Designing a nanobody against the hydrogenase maturation factor HypA

The target is hydrogenase maturation factor HypA from Actinomycetota, and the binder is a nanobody. Everything below, from the structures to the effects on binding, was computed; none of it was measured in a lab.

Target sequence: MHELGLTQSILDIAVEHAVKNGAAKISQVNVKAGEMTAIVEDSMQFFFEYLAGDTIAAGAQLVIEHVPIVIRCLQCGKESEVEQLDIYTCPHCGEHAVELVSGREFFVDSIEVE

Starting nanobody: QVQLQESGGGLVQAGGSLRLSCAASGNTSNISEMGWYRQAPGKERELVASIIRVGTTYYADSVKGRFTISRDNAKNTVYLQMNSLKPEDTAVYYCAALEIRRRLGDGVELQFDEYWGQGTQVTVSS

Modelled complex:
């Protein structure tokens, strides 16, 4: 969708952290992306290479960890991984009241520098 | 909130030109990307061109060399100049904007929202 702008923001954060720590080159950027963000990894990988070439991240590897959608049942307290948030039934006890625990994240988890 | 208003669509003969405009209004301070998408009947919406805040542009292969995206920051407006139009360019063209905010406190988490115009029809006759 808008992976160009999202990827630029990830790259900006990585470069800012590397510069603050005195690094001259980034070799890898580790990102966590929740499955609810609907980010297409191939698009983000393409745009990362497209954008990084003019920065200290040129040639760096982008590693994306996909974070599953996890719900917690408000009745029984159990956590469950689901494929889509439109599943509103606790698979453990059948209750229809759940809350979201994970799946919306989008952030730079770490960088590796040289 | 951000509102997007497209203009400039219409009917044009093959080989002709059109210029689309998209004016952004509302709270525009965090718009990180604006761009143009298109959707032809029976097809999925596809990226045509986009421009990010620092000025870097991207174009789909099918429009490179024929289309140019540009921005007037004073007016919060992006333009798509479409030259050498082909019948295959016939579609509804949508302006889109991406707002990105950094969450303070934890340092690196991003929140983002997408905004879409209502679309403008471009029809290229043979």
């Amino acid at each position: 969708m808008h992976e160009l702008g999202l990827t630029q923001s990830i790259l900006d954060i990585a470069v800012e952290h590397a510069v603050k720590n005195g690094a001259a080159k980034i070799s890898q950027v580790n990102v966590k992306a929740g499955e609810m963000t609907a980010i297409v990894e191939d698009s983000m990988q393409f745009f990362f290479e497209y954008l990084a070439g003019d920065t200290i991240a040129a040639g760096a590897q982008l590693v994306i960890e996909h974070v599953p959608i996890v719900i917690r049942c408000l009745q029984c307290g159990k956590e469950s991984e689901v494929e889509q948030l439109d599943i509103y039934t606790c698979p453990h006890c059948g209750e229809h009241a759940v809350e979201l625990v994970s799946g919306r994240e989008f952030f730079v988890d770490s960088i590796e520098v040289e | 909130q951000v509102q997007l208003q497209e203009s400039g669509g219409g009917l044009v003969q093959a080989g002709g030109s059109l210029r689309l405009s998209c004016a952004a209004s509302g709270n525009t301070s965090n718009i990180s990307e604006m761009g143009w998408y298109r959707q032809a009947p029976g097809k999925e919406r596809e990226l045509v061109a986009s421009i990010i805040r620092v000025g870097t542009t991207y174009y789909a292969d099918s429009v490179k060399g024929r289309f140019t995206i540009s921005r007037d920051n004073a007016k919060n407006t992006v333009y798509l100049q479409m030259n050498s139009l082909k019948p295959e360019d016939t579609a509804v063209y949508y302006c889109a904007a991406l707002e990105i905010r950094r969450r303070l406190g934890d340092g690196v988490e991003l929140q983002f929202d997408e905004y879409w115009g209502q679309g403008t029809q471009v029809t290229v006759s043979s």

The first variant made three changes to the starting design, which served as the parent: E33S in CDR1, and L110R and F112Y in CDR3. E33 packed against the target's H2 and G5, and its side chain hydrogen-bonded to the backbone of G5. L110 sat among the target's S9, I10, I13 and F106, and paired backbone to backbone with F106. F112 lay against L6, T37 and F106. Predicted affinity was far lower, and the parent stayed in place. The model could no longer place any of the three new residues reliably, so there are no new contacts to read. A likely contributor is L110R, which pushes a positive charge into a mostly greasy pocket, but the three changes were not separated.

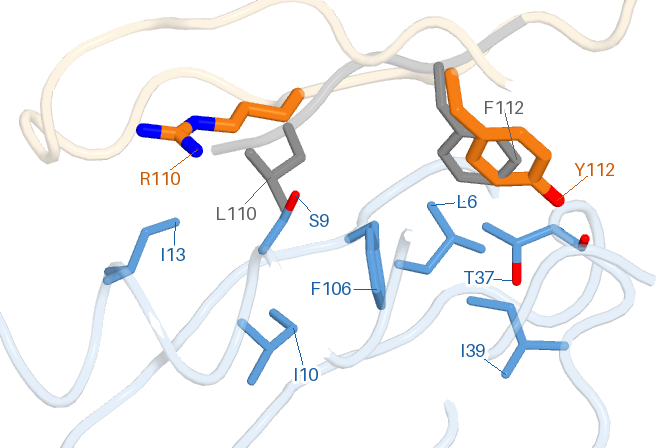
L110R and F112Y near the target's L6, I10, I13 and F106, with the old side chains in gray, the new ones in orange and the target's residues in blue. Here and below, any dashes link polar atoms that lie close in one sampled model; only those that persist from model to model count as bonds in the text.

The next variant, built on the same parent, combined Y58V in CDR2 with L98R and R102N in CDR3. Y58 packed on the target's F46, F47 and Y50. L98 rested on H2, G5 and L6, while R102 lay against I13 and formed a salt bridge with E16. This variant was far inferior by the score, so nothing was carried forward. Again the model gave no dependable placement for the new residues. The swap at 98 put a charge where a greasy side chain had been, and the one at 102 removed a charge that had a partner; either could have hurt, and the trial cannot say which did.

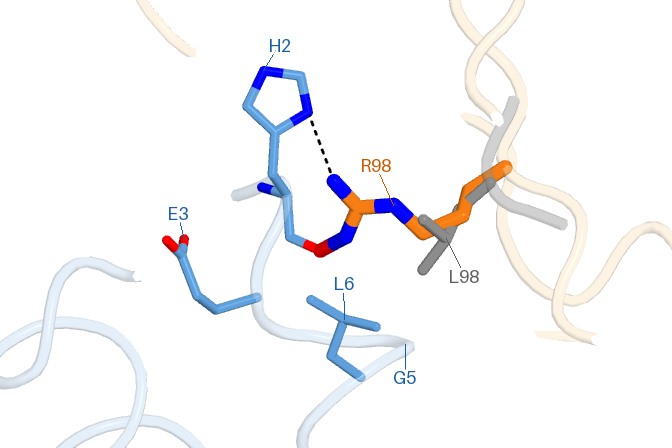
L98R beside the target's H2, G5 and L6.

Two changes came next: T57I in CDR2 and F112L in CDR3. T57 reached the target through its own backbone, which hydrogen-bonded to Y50, and F112 had the contacts with L6, T37 and F106 already described. The variant came out behind in the prediction, by a plain margin rather than a huge one, and the parent was kept. I57 held the backbone bond to Y50, as one would expect when only the side chain changes. L112, though, touched only L6, and the neighboring L98 let go of G5 and L6. Leucine is smaller than phenylalanine and has no flat ring, which probably explains the lost reach toward T37 and F106.

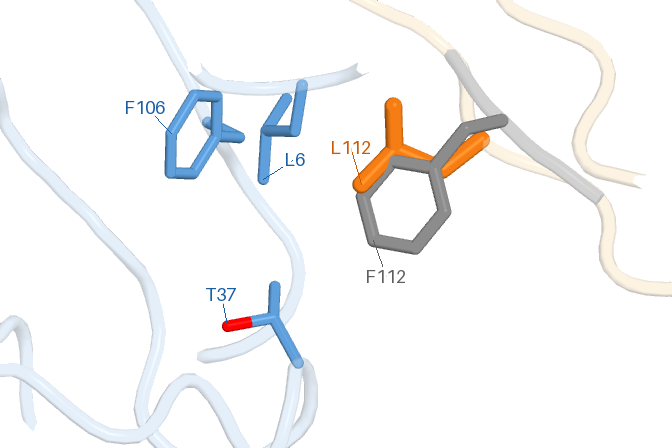
F112L facing the target's L6, T37 and F106.

The same position was then tried with a larger ring. This variant carried I100V and F112W, both in CDR3. I100 packed on the target's L6 and S9, and F112 still covered L6, T37 and F106. Predicted affinity was higher, and the variant became the new parent, so V100 and W112 were carried forward. W112 kept all the old contacts and added I39, while E33 picked up L4. V100, being smaller, only brushed L6 and S9. The broader aromatic surface of tryptophan is the likelier source of the gain, though the two changes were never tested apart.

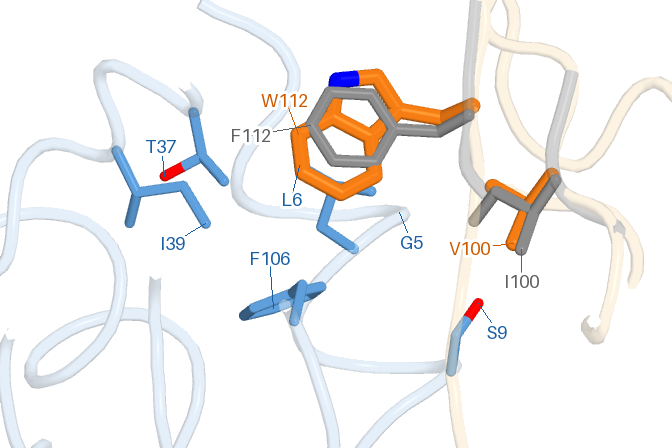
F112W and I100V over the target's L6, S9, T37, I39 and F106.

A single change followed, E114D, near the end of CDR3. E114 packed on the target's H2. The variant scored about the same as the parent, which was left unchanged. D114 still packed on H2. Aspartate is one carbon shorter than glutamate but has the same negative charge, and that probably suits a histidine, which can itself carry a positive charge, about equally well.

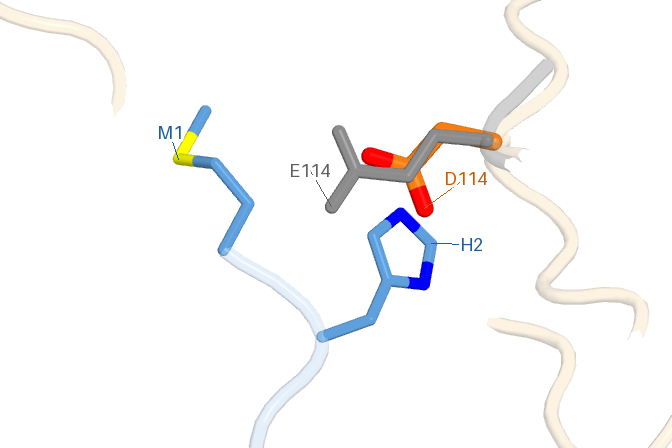
E114D next to the target's M1 and H2.

Next came S32A in CDR1, Y58D in CDR2 and L104Y in CDR3. Neither S32 nor L104 had a steady contact with the target, whereas Y58 packed on F46, F47 and Y50. The variant was superior by the score and replaced the parent, so A32, D58 and Y104 were carried forward. The contacts do not make the reason obvious. D58 kept only F47, A32 merely grazed G5 and S9, and Y104 still touched nothing steadily. Elsewhere, T56 gained Y50 and L51 and Y37 gained H2, but E33 lost L4, T57 lost its backbone bond to Y50, and L110 lost I10. With three changes made together, none can be given the credit.

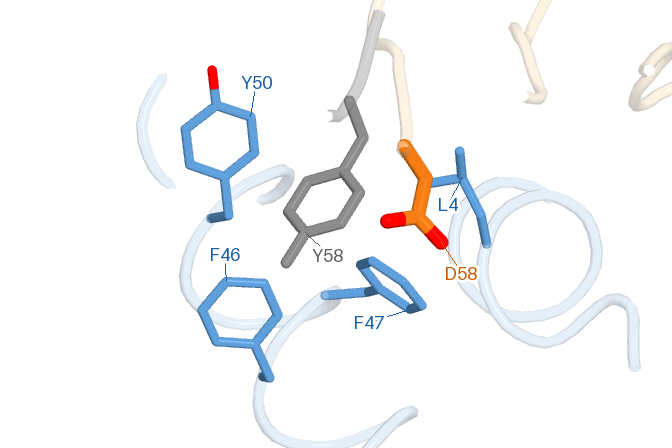
Y58D near the target's F46, F47 and Y50.

The following variant trimmed CDR3 in three places: L98T, L110A and E114D. In the parent, L98 packed on the target's H2, G5 and L6. L110 packed on S9, I13 and F106 and kept its backbone pairing with F106. E114 both packed on H2 and hydrogen-bonded to it. Predicted affinity fell sharply, and the parent was retained. T98 held on to H2 alone. A110 kept the backbone pairing but packed only on F106, and D114 hardly met H2. W112 gained a contact with H2, while Y37 lost its own. The most likely cost was greasy surface, since threonine and alanine are both smaller than leucine, but the share of each is unknown.

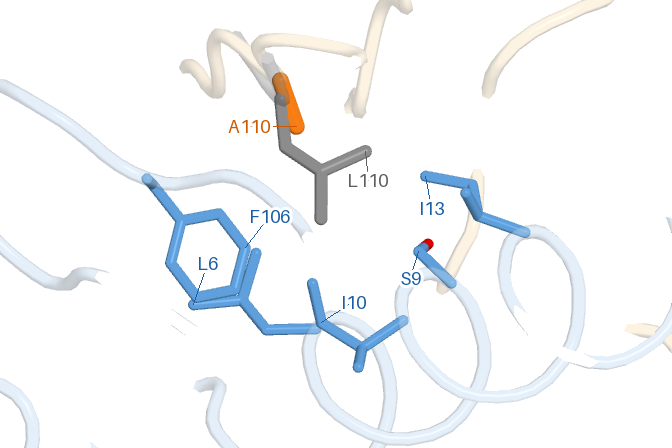
L110A among the target's S9, I13 and F106.

Two more CDR3 positions were changed in the next variant, R102Q and V108H. R102 packed on I13 and made its salt bridge with the target's E16. The binder's V108 packed on I13 and paired backbone to backbone with the target's own V108. The variant came out far behind in the prediction, and the parent stood. Q102 still packed on I13 but, being uncharged, had no salt bridge. H108 lost both of its earlier contacts and just skimmed F106 and F107. Replacing a small greasy side chain with a bulkier polar ring may have disturbed that stretch, though the loss at 102 could also have mattered.

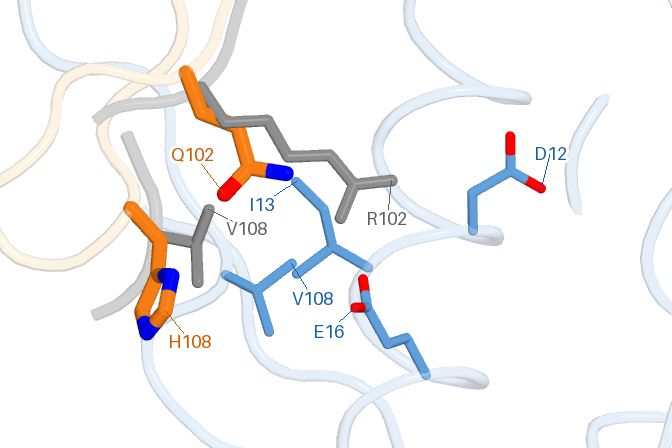
V108H and R102Q near the target's I13, E16 and V108.

Three changes were then combined: D58N in CDR2, with R102K and E109P in CDR3. D58 packed on the target's F47, R102 on I13 with its bond to E16, and E109 on F107. By the score this variant was far inferior, and it was dropped. N58 still packed on F47. K102 kept a salt bridge, but with D12 instead of E16, and no longer packed on I13. P109 scarcely met F106 and F107, and the binder's V108 lost both its packing on I13 and its backbone pairing. Proline is rigid and has no backbone hydrogen to give, so it is a plausible cause of the disruption beside it.

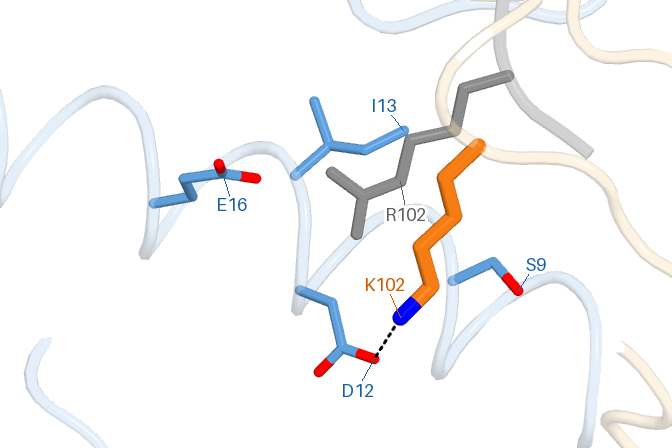
R102K near the target's D12, I13 and E16.

E114D was tried once more on its own, now in the newer parent. There E114 packed on the target's H2 and hydrogen-bonded to it. Predicted affinity was essentially unchanged, and the parent kept its glutamate. D114 retained the hydrogen bond but not the packing. That fits the earlier result: the acid group seems to matter more here than the length of the arm carrying it.

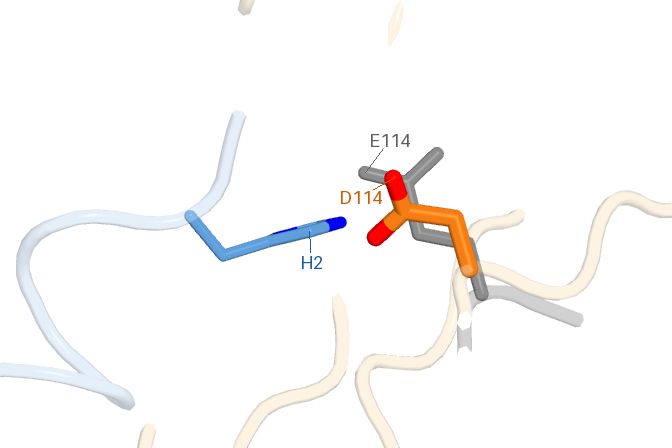
E114D beside the target's H2.

Another single change, V54I, tested CDR2. V54 made only marginal contact with the target's Q8. The variant was level with the parent in the prediction and was not adopted. I54 skimmed Q8 and L51, both lightly. One extra carbon at a spot that hardly meets the target probably has little to work with.

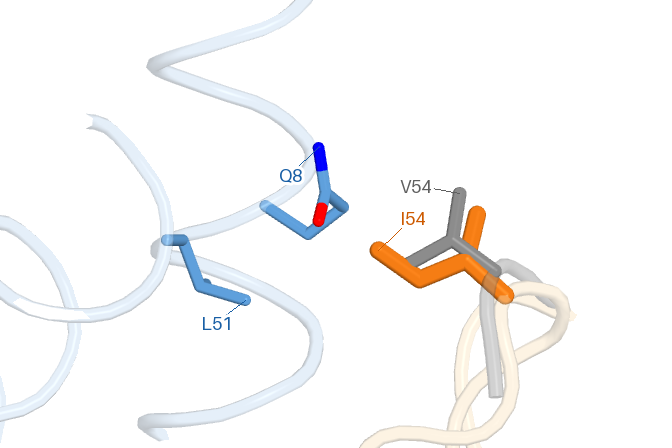
V54I near the target's Q8 and L51.

The next variant paired A32S in CDR1 with L98F in CDR3. A32 only grazed the target's G5 and S9, and L98 packed on H2, G5 and L6. The prediction showed no real difference, so the parent went on unaltered. S32 now packed on G5. F98 stayed on H2 but gave up G5 and L6, while L110 gained L6 and lost S9. Phenylalanine is greasy like leucine, which may be why the exchange of contacts roughly evened out.

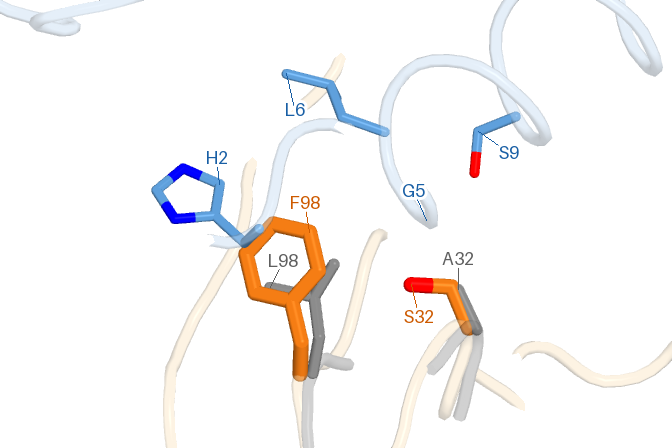
L98F and A32S around the target's H2, G5, L6 and S9.

S29D in CDR1 was then joined by R102Y and W112F in CDR3. S29 had no steady contact with the target. R102 had I13 and the salt bridge with E16, and W112 covered L6, T37, I39 and F106. The variant matched the parent closely by the score, and the parent was kept. D29 still touched nothing steadily. Y102 lost the salt bridge but packed on S9 and I13, and its side chain hydrogen-bonded to the backbone of S9. F112 gave up only I39. Y104 gained I13 and L110 lost it. Tyrosine can both pack and hydrogen-bond, which may have made up for the missing charge.

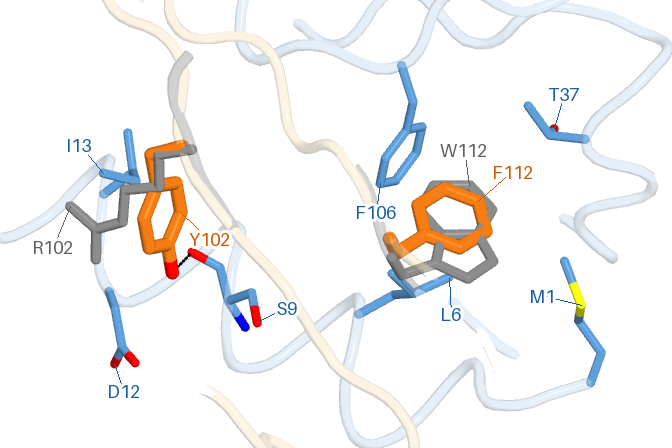
W112F and R102Y near the target's L6, S9, I13, T37 and F106.

Two CDR3 changes followed, D106S and L110N. D106 barely reached the target's D109, while L110 packed on S9, I13 and F106 and paired with F106 through its backbone. Predicted affinity was far lower, and neither change was kept. The binder shifted on the target. S106 now packed on F107 and V100 on S9, but N110 only skimmed R104, and contacts made by V108 and E109 disappeared. Asparagine is polar and poorly suited to a greasy pocket, so L110N is the likelier culprit, though D106S was never tested alone.

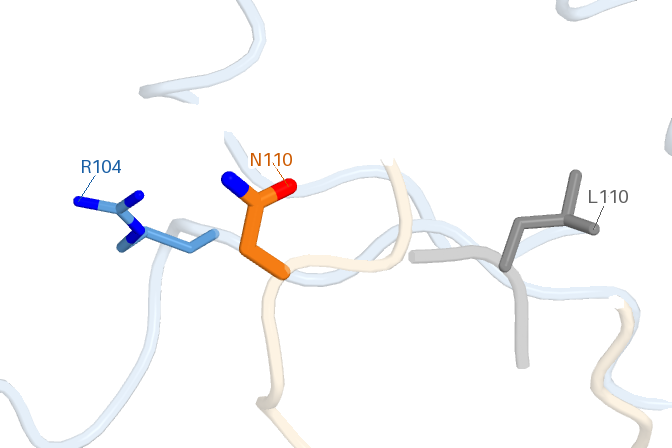
L110N in the shifted pose, near the target's R104.

The next variant changed T56K in CDR2 together with A96G and L98Q in CDR3. T56 packed on the target's Y50 and L51, A96 hardly touched H2, and L98 packed on H2, G5 and L6. It ended about even with the parent, which was retained. K56 kept its packing, hydrogen-bonded to the backbone of Y50 and formed a salt bridge with the target's D54. Q98 hydrogen-bonded to the backbone of H2 and packed on L6, while G96 touched nothing steadily. Y37 lost H2 and V108 lost its backbone pairing. The new polar bonds were probably offset by what was lost elsewhere.

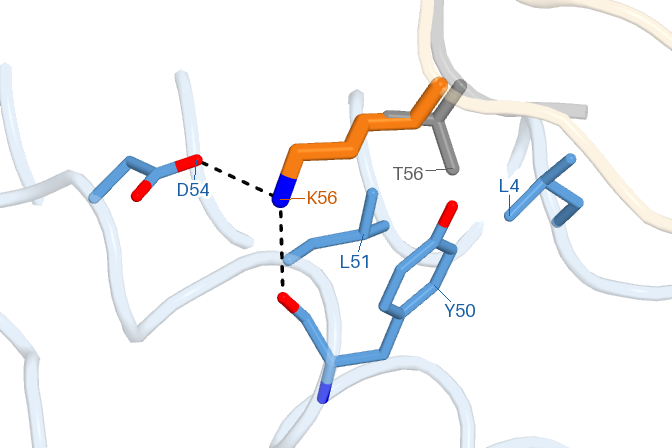
T56K near the target's Y50, L51 and D54.

D58N, R102N and L110F were then tried together. D58 packed on the target's F47, R102 held I13 and E16, and L110 had its packing on S9, I13 and F106 plus the backbone pairing. The variant was far inferior by the score, and the parent was unchanged. N58 still packed on F47, and F110 kept every old contact and added I10. N102, however, barely met I13 and had no charge to offer E16. That loss is the clearest one in the contacts, though it may not account for the whole drop.

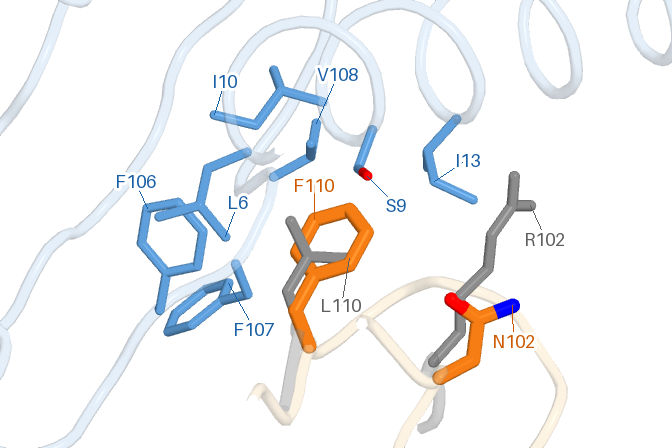
L110F and R102N around the target's I10, I13 and F106.

A lone change, Q111T, came next in CDR3. Q111 had no steady contact with the target, although it sits between two residues that do. Predicted affinity increased, and T111 was carried forward into a new parent. T111 touched nothing steadily either, so the contacts leave the gain unexplained. An effect on the shape of the loop is possible, but nothing here shows it.

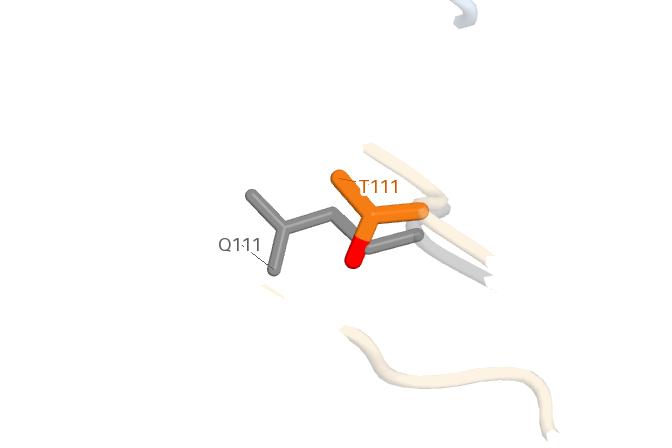
Q111T, with no target residue close enough to be drawn.

V54I returned in CDR2, this time with T56V. V54 grazed the target's Q8, and T56 packed on Y50 and L51. The variant was on a par with the parent, which stayed as it was. I54 skimmed Q8 and L51, and V56 kept both of its predecessor's contacts. Valine and threonine are close in size and shape, which probably explains the small effect.

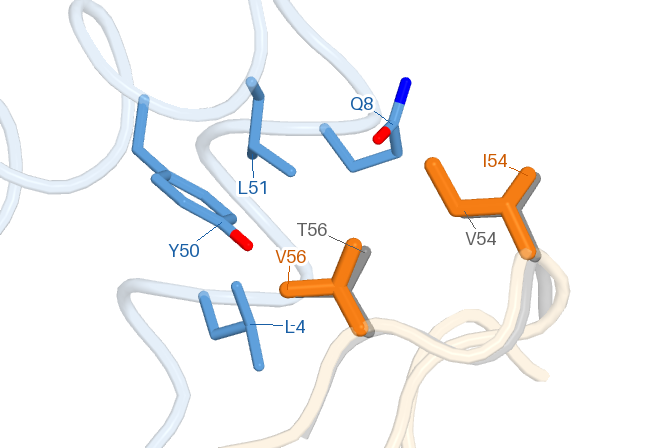
T56V and V54I near the target's Q8, Y50 and L51.

The best design overall was therefore the parent carrying S32A, Y58D, I100V, L104Y, Q111T and F112W. Its predicted affinity was far higher than that of the starting nanobody.

Best design: QVQLQESGGGLVQAGGSLRLSCAASGNTSNIAEMGWYRQAPGKERELVASIIRVGTTDYADSVKGRFTISRDNAKNTVYLQMNSLKPEDTAVYYCAALEVRRRYGDGVELTWDEYWGQGTQVTVSS

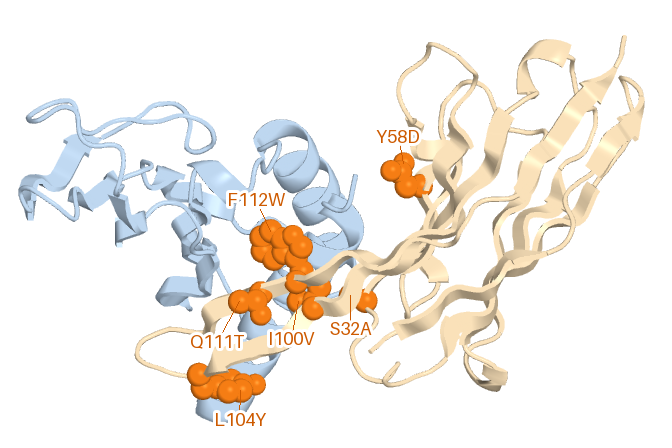
The whole complex, with the target in pale blue, the binder in pale orange and the side chains that differ from the start shown as orange spheres.

What does this target want from a binder? The predictions favor a greasy CDR3 core resting on HypA's L6, I13 and F106. At 112 they favor a large aromatic: tryptophan came with a gain, leucine with a loss, and phenylalanine held level in a later combination. At 110 they favor leucine. Arginine, alanine, asparagine and phenylalanine all appeared in variants that fell far behind, though always alongside other changes.

At 102, arginine suits the target's E16 and I13. Asparagine, glutamine and lysine each came with large predicted losses, again in combinations, while tyrosine was tolerated in one. Position 98 looks more forgiving: phenylalanine and glutamine held level in company, but arginine and threonine appeared in poor variants. At 114, a short acid facing H2 is enough, and aspartate tested alone did as well as glutamate.

CDR2 offers more freedom. Position 56 accepted lysine or valine in combinations, and 54 made little difference. Aspartate at 58 came with a gain, but that gain was shared with two other changes. The things to avoid, as far as these predictions go, are charged or polar side chains at 110, and histidine at 108 or proline at 109, with the caution that neither of those two was tested alone. Finally, Q111T is a reminder that a residue with no steady contact can still shift the prediction.